The surface this binder covers belongs to an oxidoreductase. It runs from the target's N-terminal residues across a short helix and neighbouring strands to an acidic loop, offering a mixture of hydrophobic side chains, charges and exposed backbone.

Here is the target: MSRYTITVTGQGRSDPEAIIGYDPPLRTYFLQAFPHQETDEPGLWLGTHDRAFETLGYLRHAAIARGYHFMPLPAEVSSKLIEDKVAAGTAARVGLA

And here is the starting design, an 81-residue minibinder: SERLRRDLRAVERFMEDLLRELERSKFPALFAAVEAGGRKFLLAVKRRSPTRLEWIIIVDGERHRFRSLEEAKAFVRRVLQ

Every structure and every effect on binding that we discuss comes from computation, and none is measured. All swaps are in the binder, and each mutant is compared with the working design, the best one up to that point.

We begin with F to H at position 14, E to D at 21, F to Y at 31 and A to V at 33. This mutant is predicted to destabilize the complex severely. In the binder's first helix, F14 rests against target M1 and P25, which the smaller, more polar histidine only grazes, while D21 keeps the salt bridge to target R3. In the first strand, Y31 shifts from target D40 toward P35, and V33 adds target L26 and W45. Weaker hydrophobic contact at 14 may contribute, but no swap is isolated.

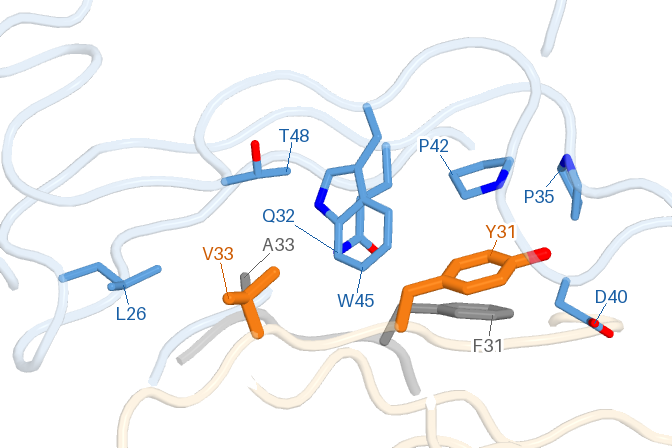
F to Y at 31 and A to V at 33 near target Q32, P35, W45 and T48, with old side chains gray, new ones orange and target residues blue. These views use one predicted model apiece and draw its polar contacts as dashes; some don't hold up in repeat predictions, and the text doesn't count them.

Next come F to L at position 14, F to R at 31, A to P at 33 and R to E at 78. Affinity is expected to fall sharply, and the binder cannot be placed reliably. F31 normally lies against target P42 and W45 and hydrogen-bonds through its backbone to R3 and Q32. Losing that ring, with a strand-disrupting proline close by, could undo the arrangement. R78, in the second helix, has no lasting contact to lose.

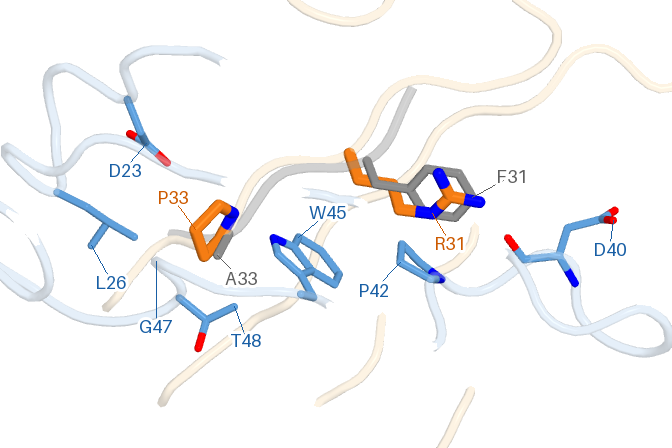
F to R at 31 and A to P at 33, overlaid on the earlier pose near target P42, W45 and T48.

Now take a single swap, A to K at position 33, which is predicted to impair binding greatly. The alanine sits against target T48, and lysine reaches W45 as well. Yet binder E21 loses its bridge to target R3, A32 leaves M1, and E35 loses its hydrogen bond to the D50 backbone. A long, charged side chain here probably unsettles its neighbours.

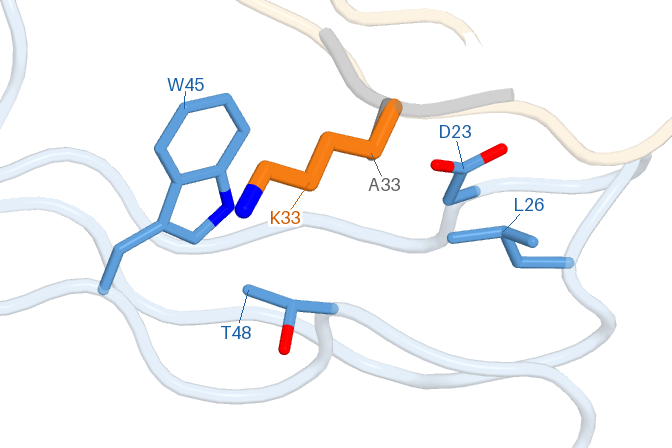
A to K at 33 beside target L26, W45 and T48.

Combining R to Y at position 13, F to I at 27, A to M at 32 and K to T at 40 is expected to reduce affinity substantially. Helix position 13 stays clear of the target. I27, in a loop, still meets target I19, and M32, in the first strand, still meets M1. In the second strand, the short threonine nearly loses lysine's contact with target T48. Binder F14 and L42 also let go of target M1 and T48, respectively, so the damage looks distributed.

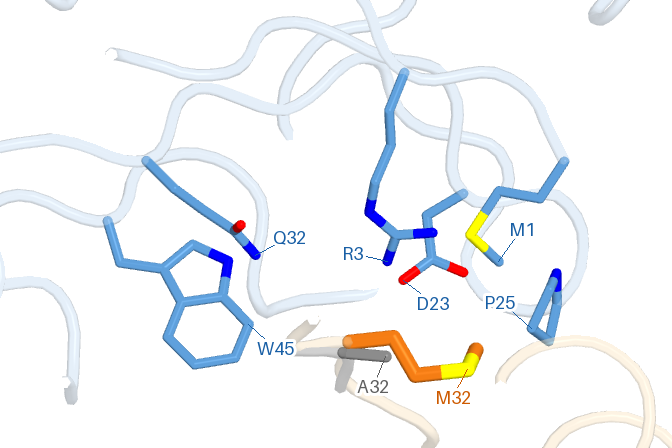
A to M at 32 among target M1, R3, P25 and W45.

With R to K at position 63, the prediction is a less stable complex. From the fourth strand, arginine forms a salt bridge with target E41, whereas lysine pairs with D40. Binder L30 also slips off target R3. The charge is conserved, which suggests that arginine's reach and broad guanidinium group matter.

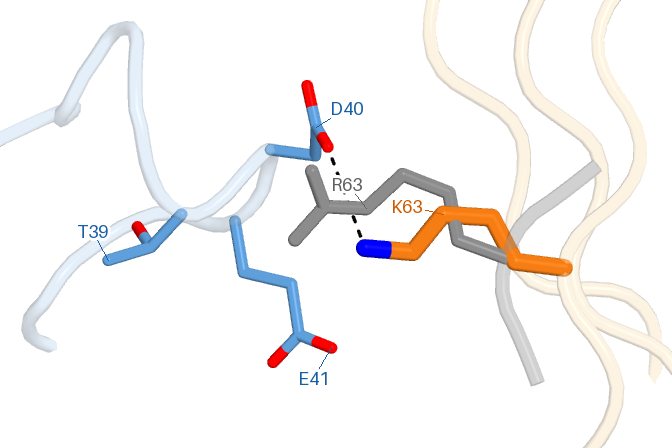
R to K at 63 beside target T39, D40 and E41.

F to Y at position 27 leaves predicted binding essentially unchanged. The ring stays against target I19, and the swap adds a hydrogen bond to target T5. That bond may merely replace one to water. We keep the phenylalanine.

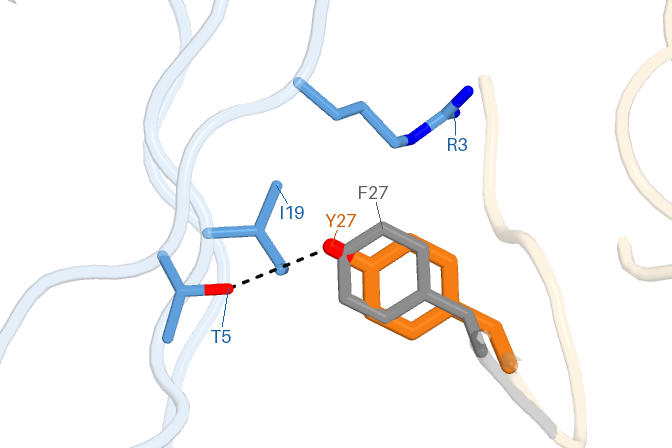
F to Y at 27 near target R3, T5 and I19.

Consider E to W at position 21, E to K at 35, L to A at 42 and R to K at 63. Together they are predicted to destabilize the complex drastically, and no dependable binding geometry emerges. E21 can no longer pair with target R3. The charge reverses at 35, which lies by target L26 and D50, and the second-strand leucine covering target W45 and T48 is trimmed away. Any of these could add to the cost already seen at 63.

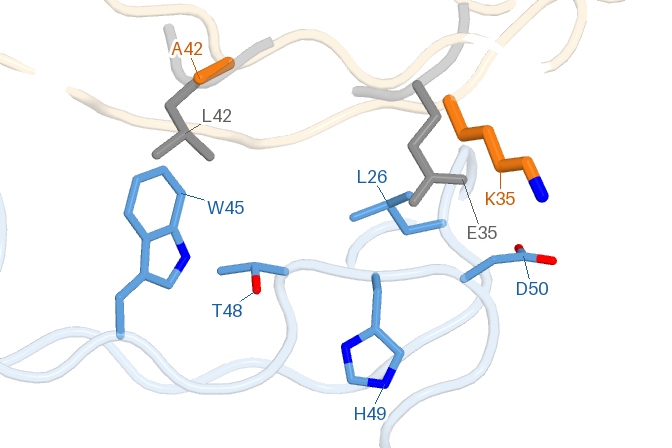
E to K at 35 and L to A at 42 near target L26, W45, T48 and D50.

Another mutant carries E to D at position 12, L to Y at 30, F to R at 31 and A to P at 33. Binding is predicted to suffer badly, with the binder's placement again uncertain. Helix residue E12 has no regular target partner, while L30, in the first strand, leans on target R3. The recurring arginine and proline are natural suspects, though we cannot separate their effects.

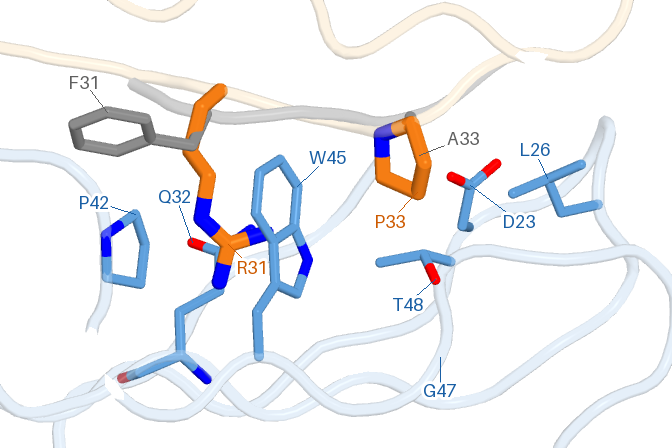
F to R at 31 and A to P at 33, superimposed on the earlier pose near target Q32, W45 and T48.

R to N at position 63 is expected to reduce affinity. Short, neutral asparagine gives up the bridge to target E41 and finds no replacement, and binder L42 loses target T48. Together with the lysine result, this points to a need for both charge and reach.

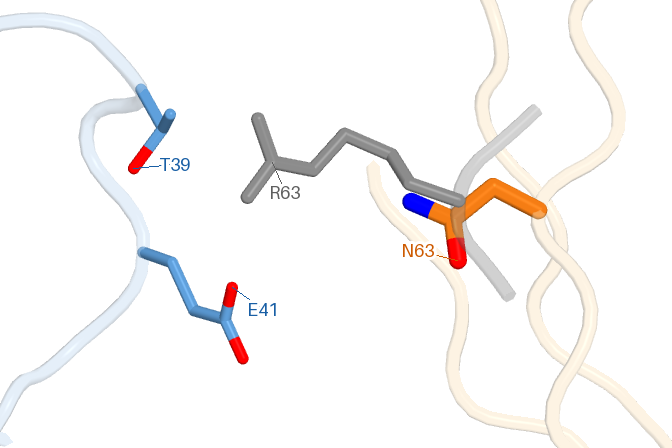
R to N at 63 near target T39 and E41.

For L to N at position 30, the prediction is impaired binding. Asparagine still touches target R3, but the bridge from binder E21 to that arginine disappears, along with contacts from binder A32 and L42. New contacts with target P25 and the T48 backbone evidently do not compensate. Leucine may help hold the arginine in place through its hydrocarbon stem.

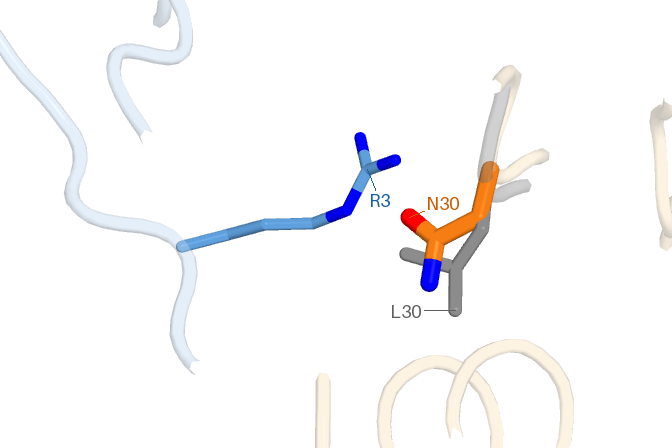
L to N at 30 beside target R3.

We turn to E to D at position 21, F to Y at 31, A to L at 32 and V to D at 34. A large drop in affinity is expected, and there is no trustworthy docked structure to inspect. Leucine adds bulk where A32 meets target M1, and aspartate puts a charge at a strand position skirting the hydrophobic target L26. Both are plausible liabilities.

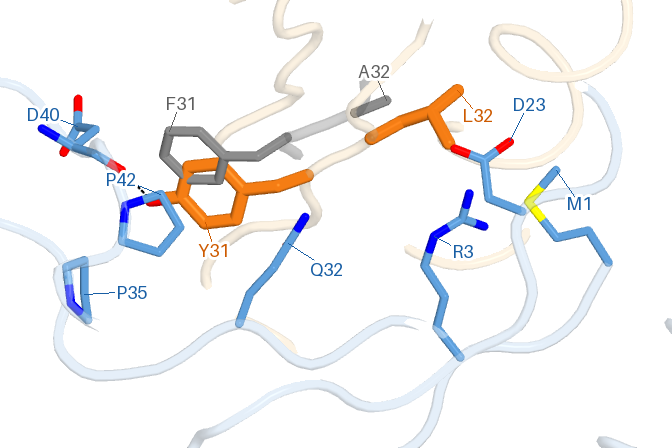
F to Y at 31 and A to L at 32 near target M1, R3, Q32 and P42.

Now we make F to I at position 14, E to Q at 21, F to Y at 31 and R to K at 63. These are predicted to impair binding severely. I14 withdraws from target M1 and P25, and Q21 offers R3 a hydrogen bond in place of a salt bridge. Y31 again trades target D40 for P35, while K63 moves from E41 to D40. Several modest losses may be accumulating.

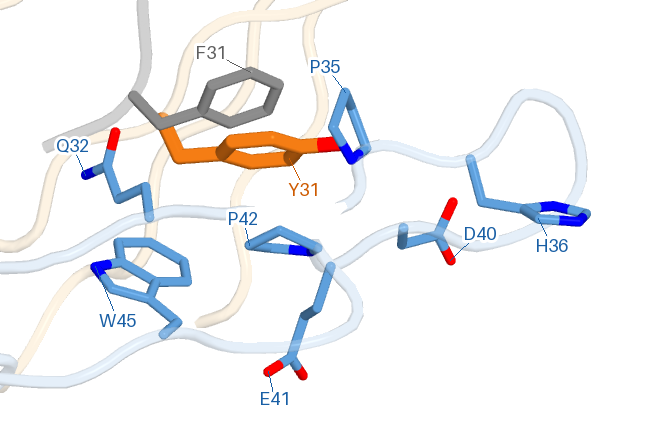
F to Y at 31 among target Q32, P35, E41, P42 and W45.

On its own, F to W at position 14 is predicted to destabilize the complex strongly. The indole keeps target M1 and P25 and adds D23 and P24. Elsewhere, however, binder L30 leaves target R3 and R63 loses its bridge to E41. Perhaps the double ring fits only by shifting the binder, so touching more residues locally buys nothing.

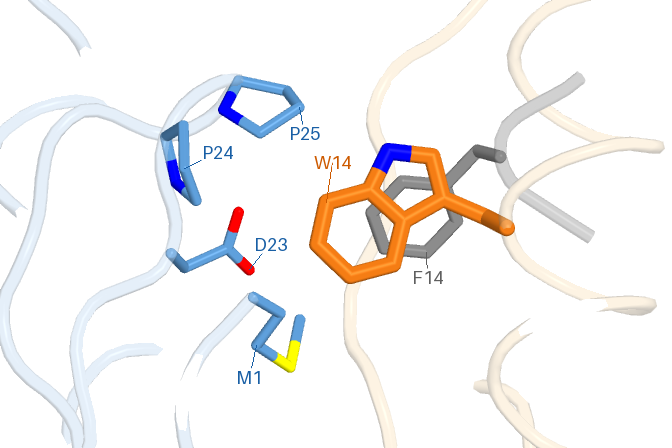
F to W at 14 against target M1, D23, P24 and P25.

F to W at position 31 is predicted to stabilize the complex. Tryptophan preserves the backbone hydrogen bonds to target R3 and Q32 and the contacts with D40, E41, P42 and W45. It also gains a hydrogen bond to the D40 backbone, presumably through the indole NH that phenylalanine lacks. An aromatic ring with a donor seems well suited to the edge of this loop, and the mutant becomes our working design.

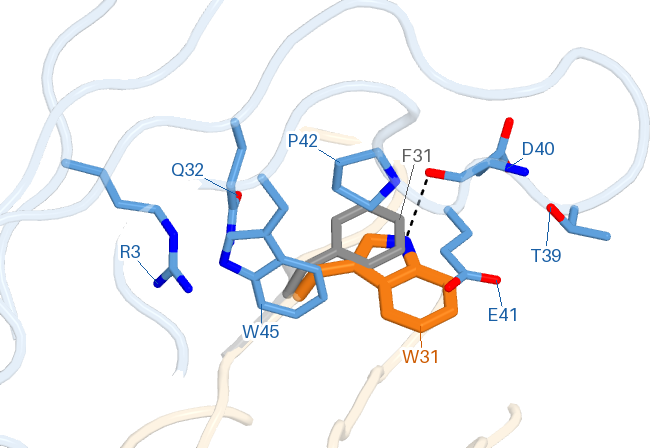
F to W at 31 among target R3, Q32, D40, E41, P42 and W45.

Onto that background go E to D at position 21, W to I at 31, K to Y at 46 and R to K at 63. Affinity is expected to drop steeply, and the binding mode is unresolved. Isoleucine has neither the ring nor the donor, and tyrosine cannot replace the salt bridge from second-strand K46 to target D40. With 63 altered too, the hold on the acidic loop probably weakens from several sides.

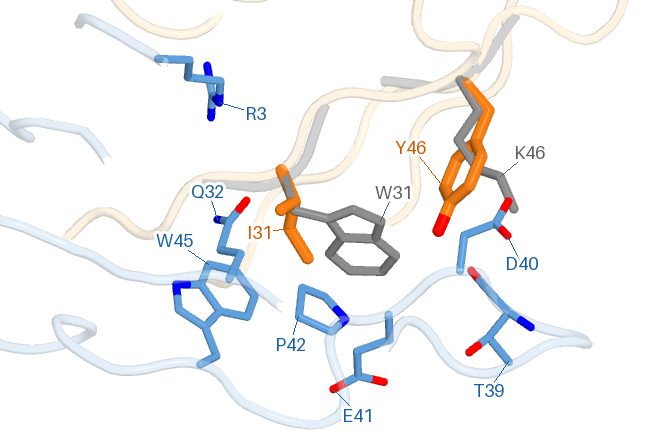
W to I at 31 and K to Y at 46, overlaid on the earlier pose near target D40, E41, P42 and W45.

The combination of L to F at position 30, A to V at 32, E to A at 35 and R to T at 63 is predicted to impair binding heavily. F30 and V32 in the binder retain target R3 and M1. Alanine at 35, though, loses target H49 and the D50 backbone bond and hardly reaches L26. T63 abandons target T39 and E41, consistent with the other replacements of this arginine.

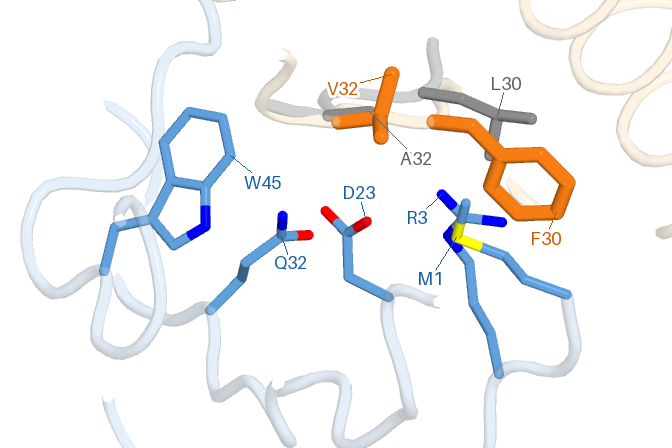
A to V at 32 and L to F at 30 near target M1, R3 and W45.

Then we have F to Y at position 14, V to A at 34, K to L at 40 and L to A at 80, a set expected to enhance affinity. Y14 spreads over target M1, D23, P24 and P25. A34 only brushes target P25 and L26, L40 gives up lysine's hydrogen bond to target T48, and position 80, in the second helix, stays away from the interface. Binder E21 gains a bond to the target R3 backbone and A33 reaches W45, although E35 loses H49 and D50 and A32 loses M1.

Tyrosine touches the same residues that tryptophan did at 14, so those contacts alone do not explain the gain. Its slimmer ring may fit better, or the companion swaps may be responsible. All four join W31 in the working design.

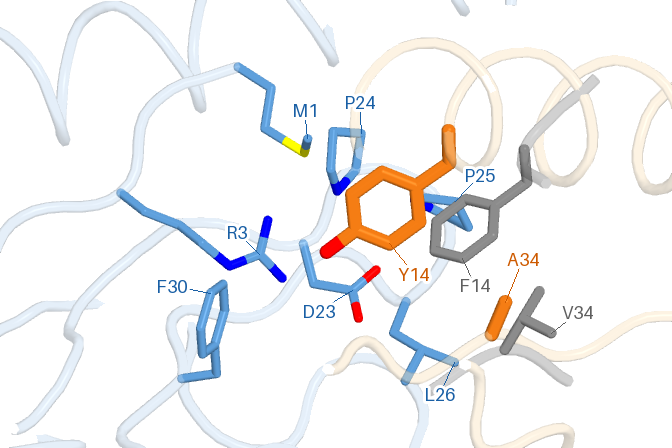
F to Y at 14 and V to A at 34 near target M1, D23, P24, P25 and L26.

I to V at position 58 is predicted to make no appreciable difference to binding. This third-strand residue loses only a glancing contact with target E41. Binder R24 gains a hydrogen bond to the target M1 backbone while K46 loses one to T39, changes that may cancel. Isoleucine stays.

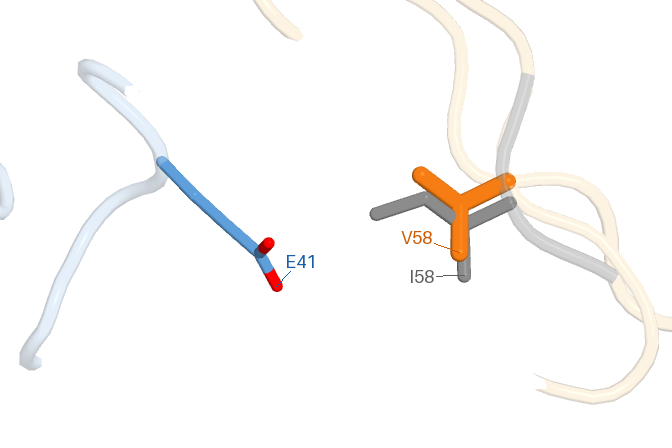
I to V at 58 near target E41.

The best design overall therefore carries Y14, W31, A34, L40 and A80. Its modelled interface is confident, and it is predicted to bind far better than the starting design.

Its sequence is: SERLRRDLRAVERYMEDLLRELERSKFPALWAAAEAGGRLFLLAVKRRSPTRLEWIIIVDGERHRFRSLEEAKAFVRRVAQ

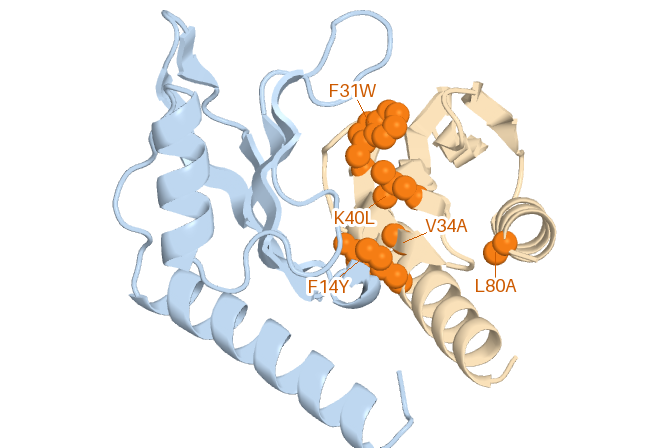
The final complex, with the target pale blue, the binder pale orange and side chains that differ from the start as orange spheres.

So what does this target want? The predictions favor tryptophan at binder position 31, against target P42 and W45 and hydrogen-bonded to the D40 backbone, on a strand whose own backbone engages R3 and Q32. They favor arginine at 63 for target E41, leucine at 30 and a small side chain at 33. At 14, they favor a single aromatic ring over target M1 and P25, with tyrosine supported only in combination, and at 27 either phenylalanine or tyrosine serves for target I19.

The best model also keeps binder E21 paired with target R3, K46 with D40, L42 against W45 and E35 against L26, though none is tested alone. The swaps to avoid are tryptophan at 14, asparagine at 30, lysine at 33 and shorter replacements for R63. On evidence from combined swaps only, the predictions also argue against losing the ring at 31 or putting proline into that strand.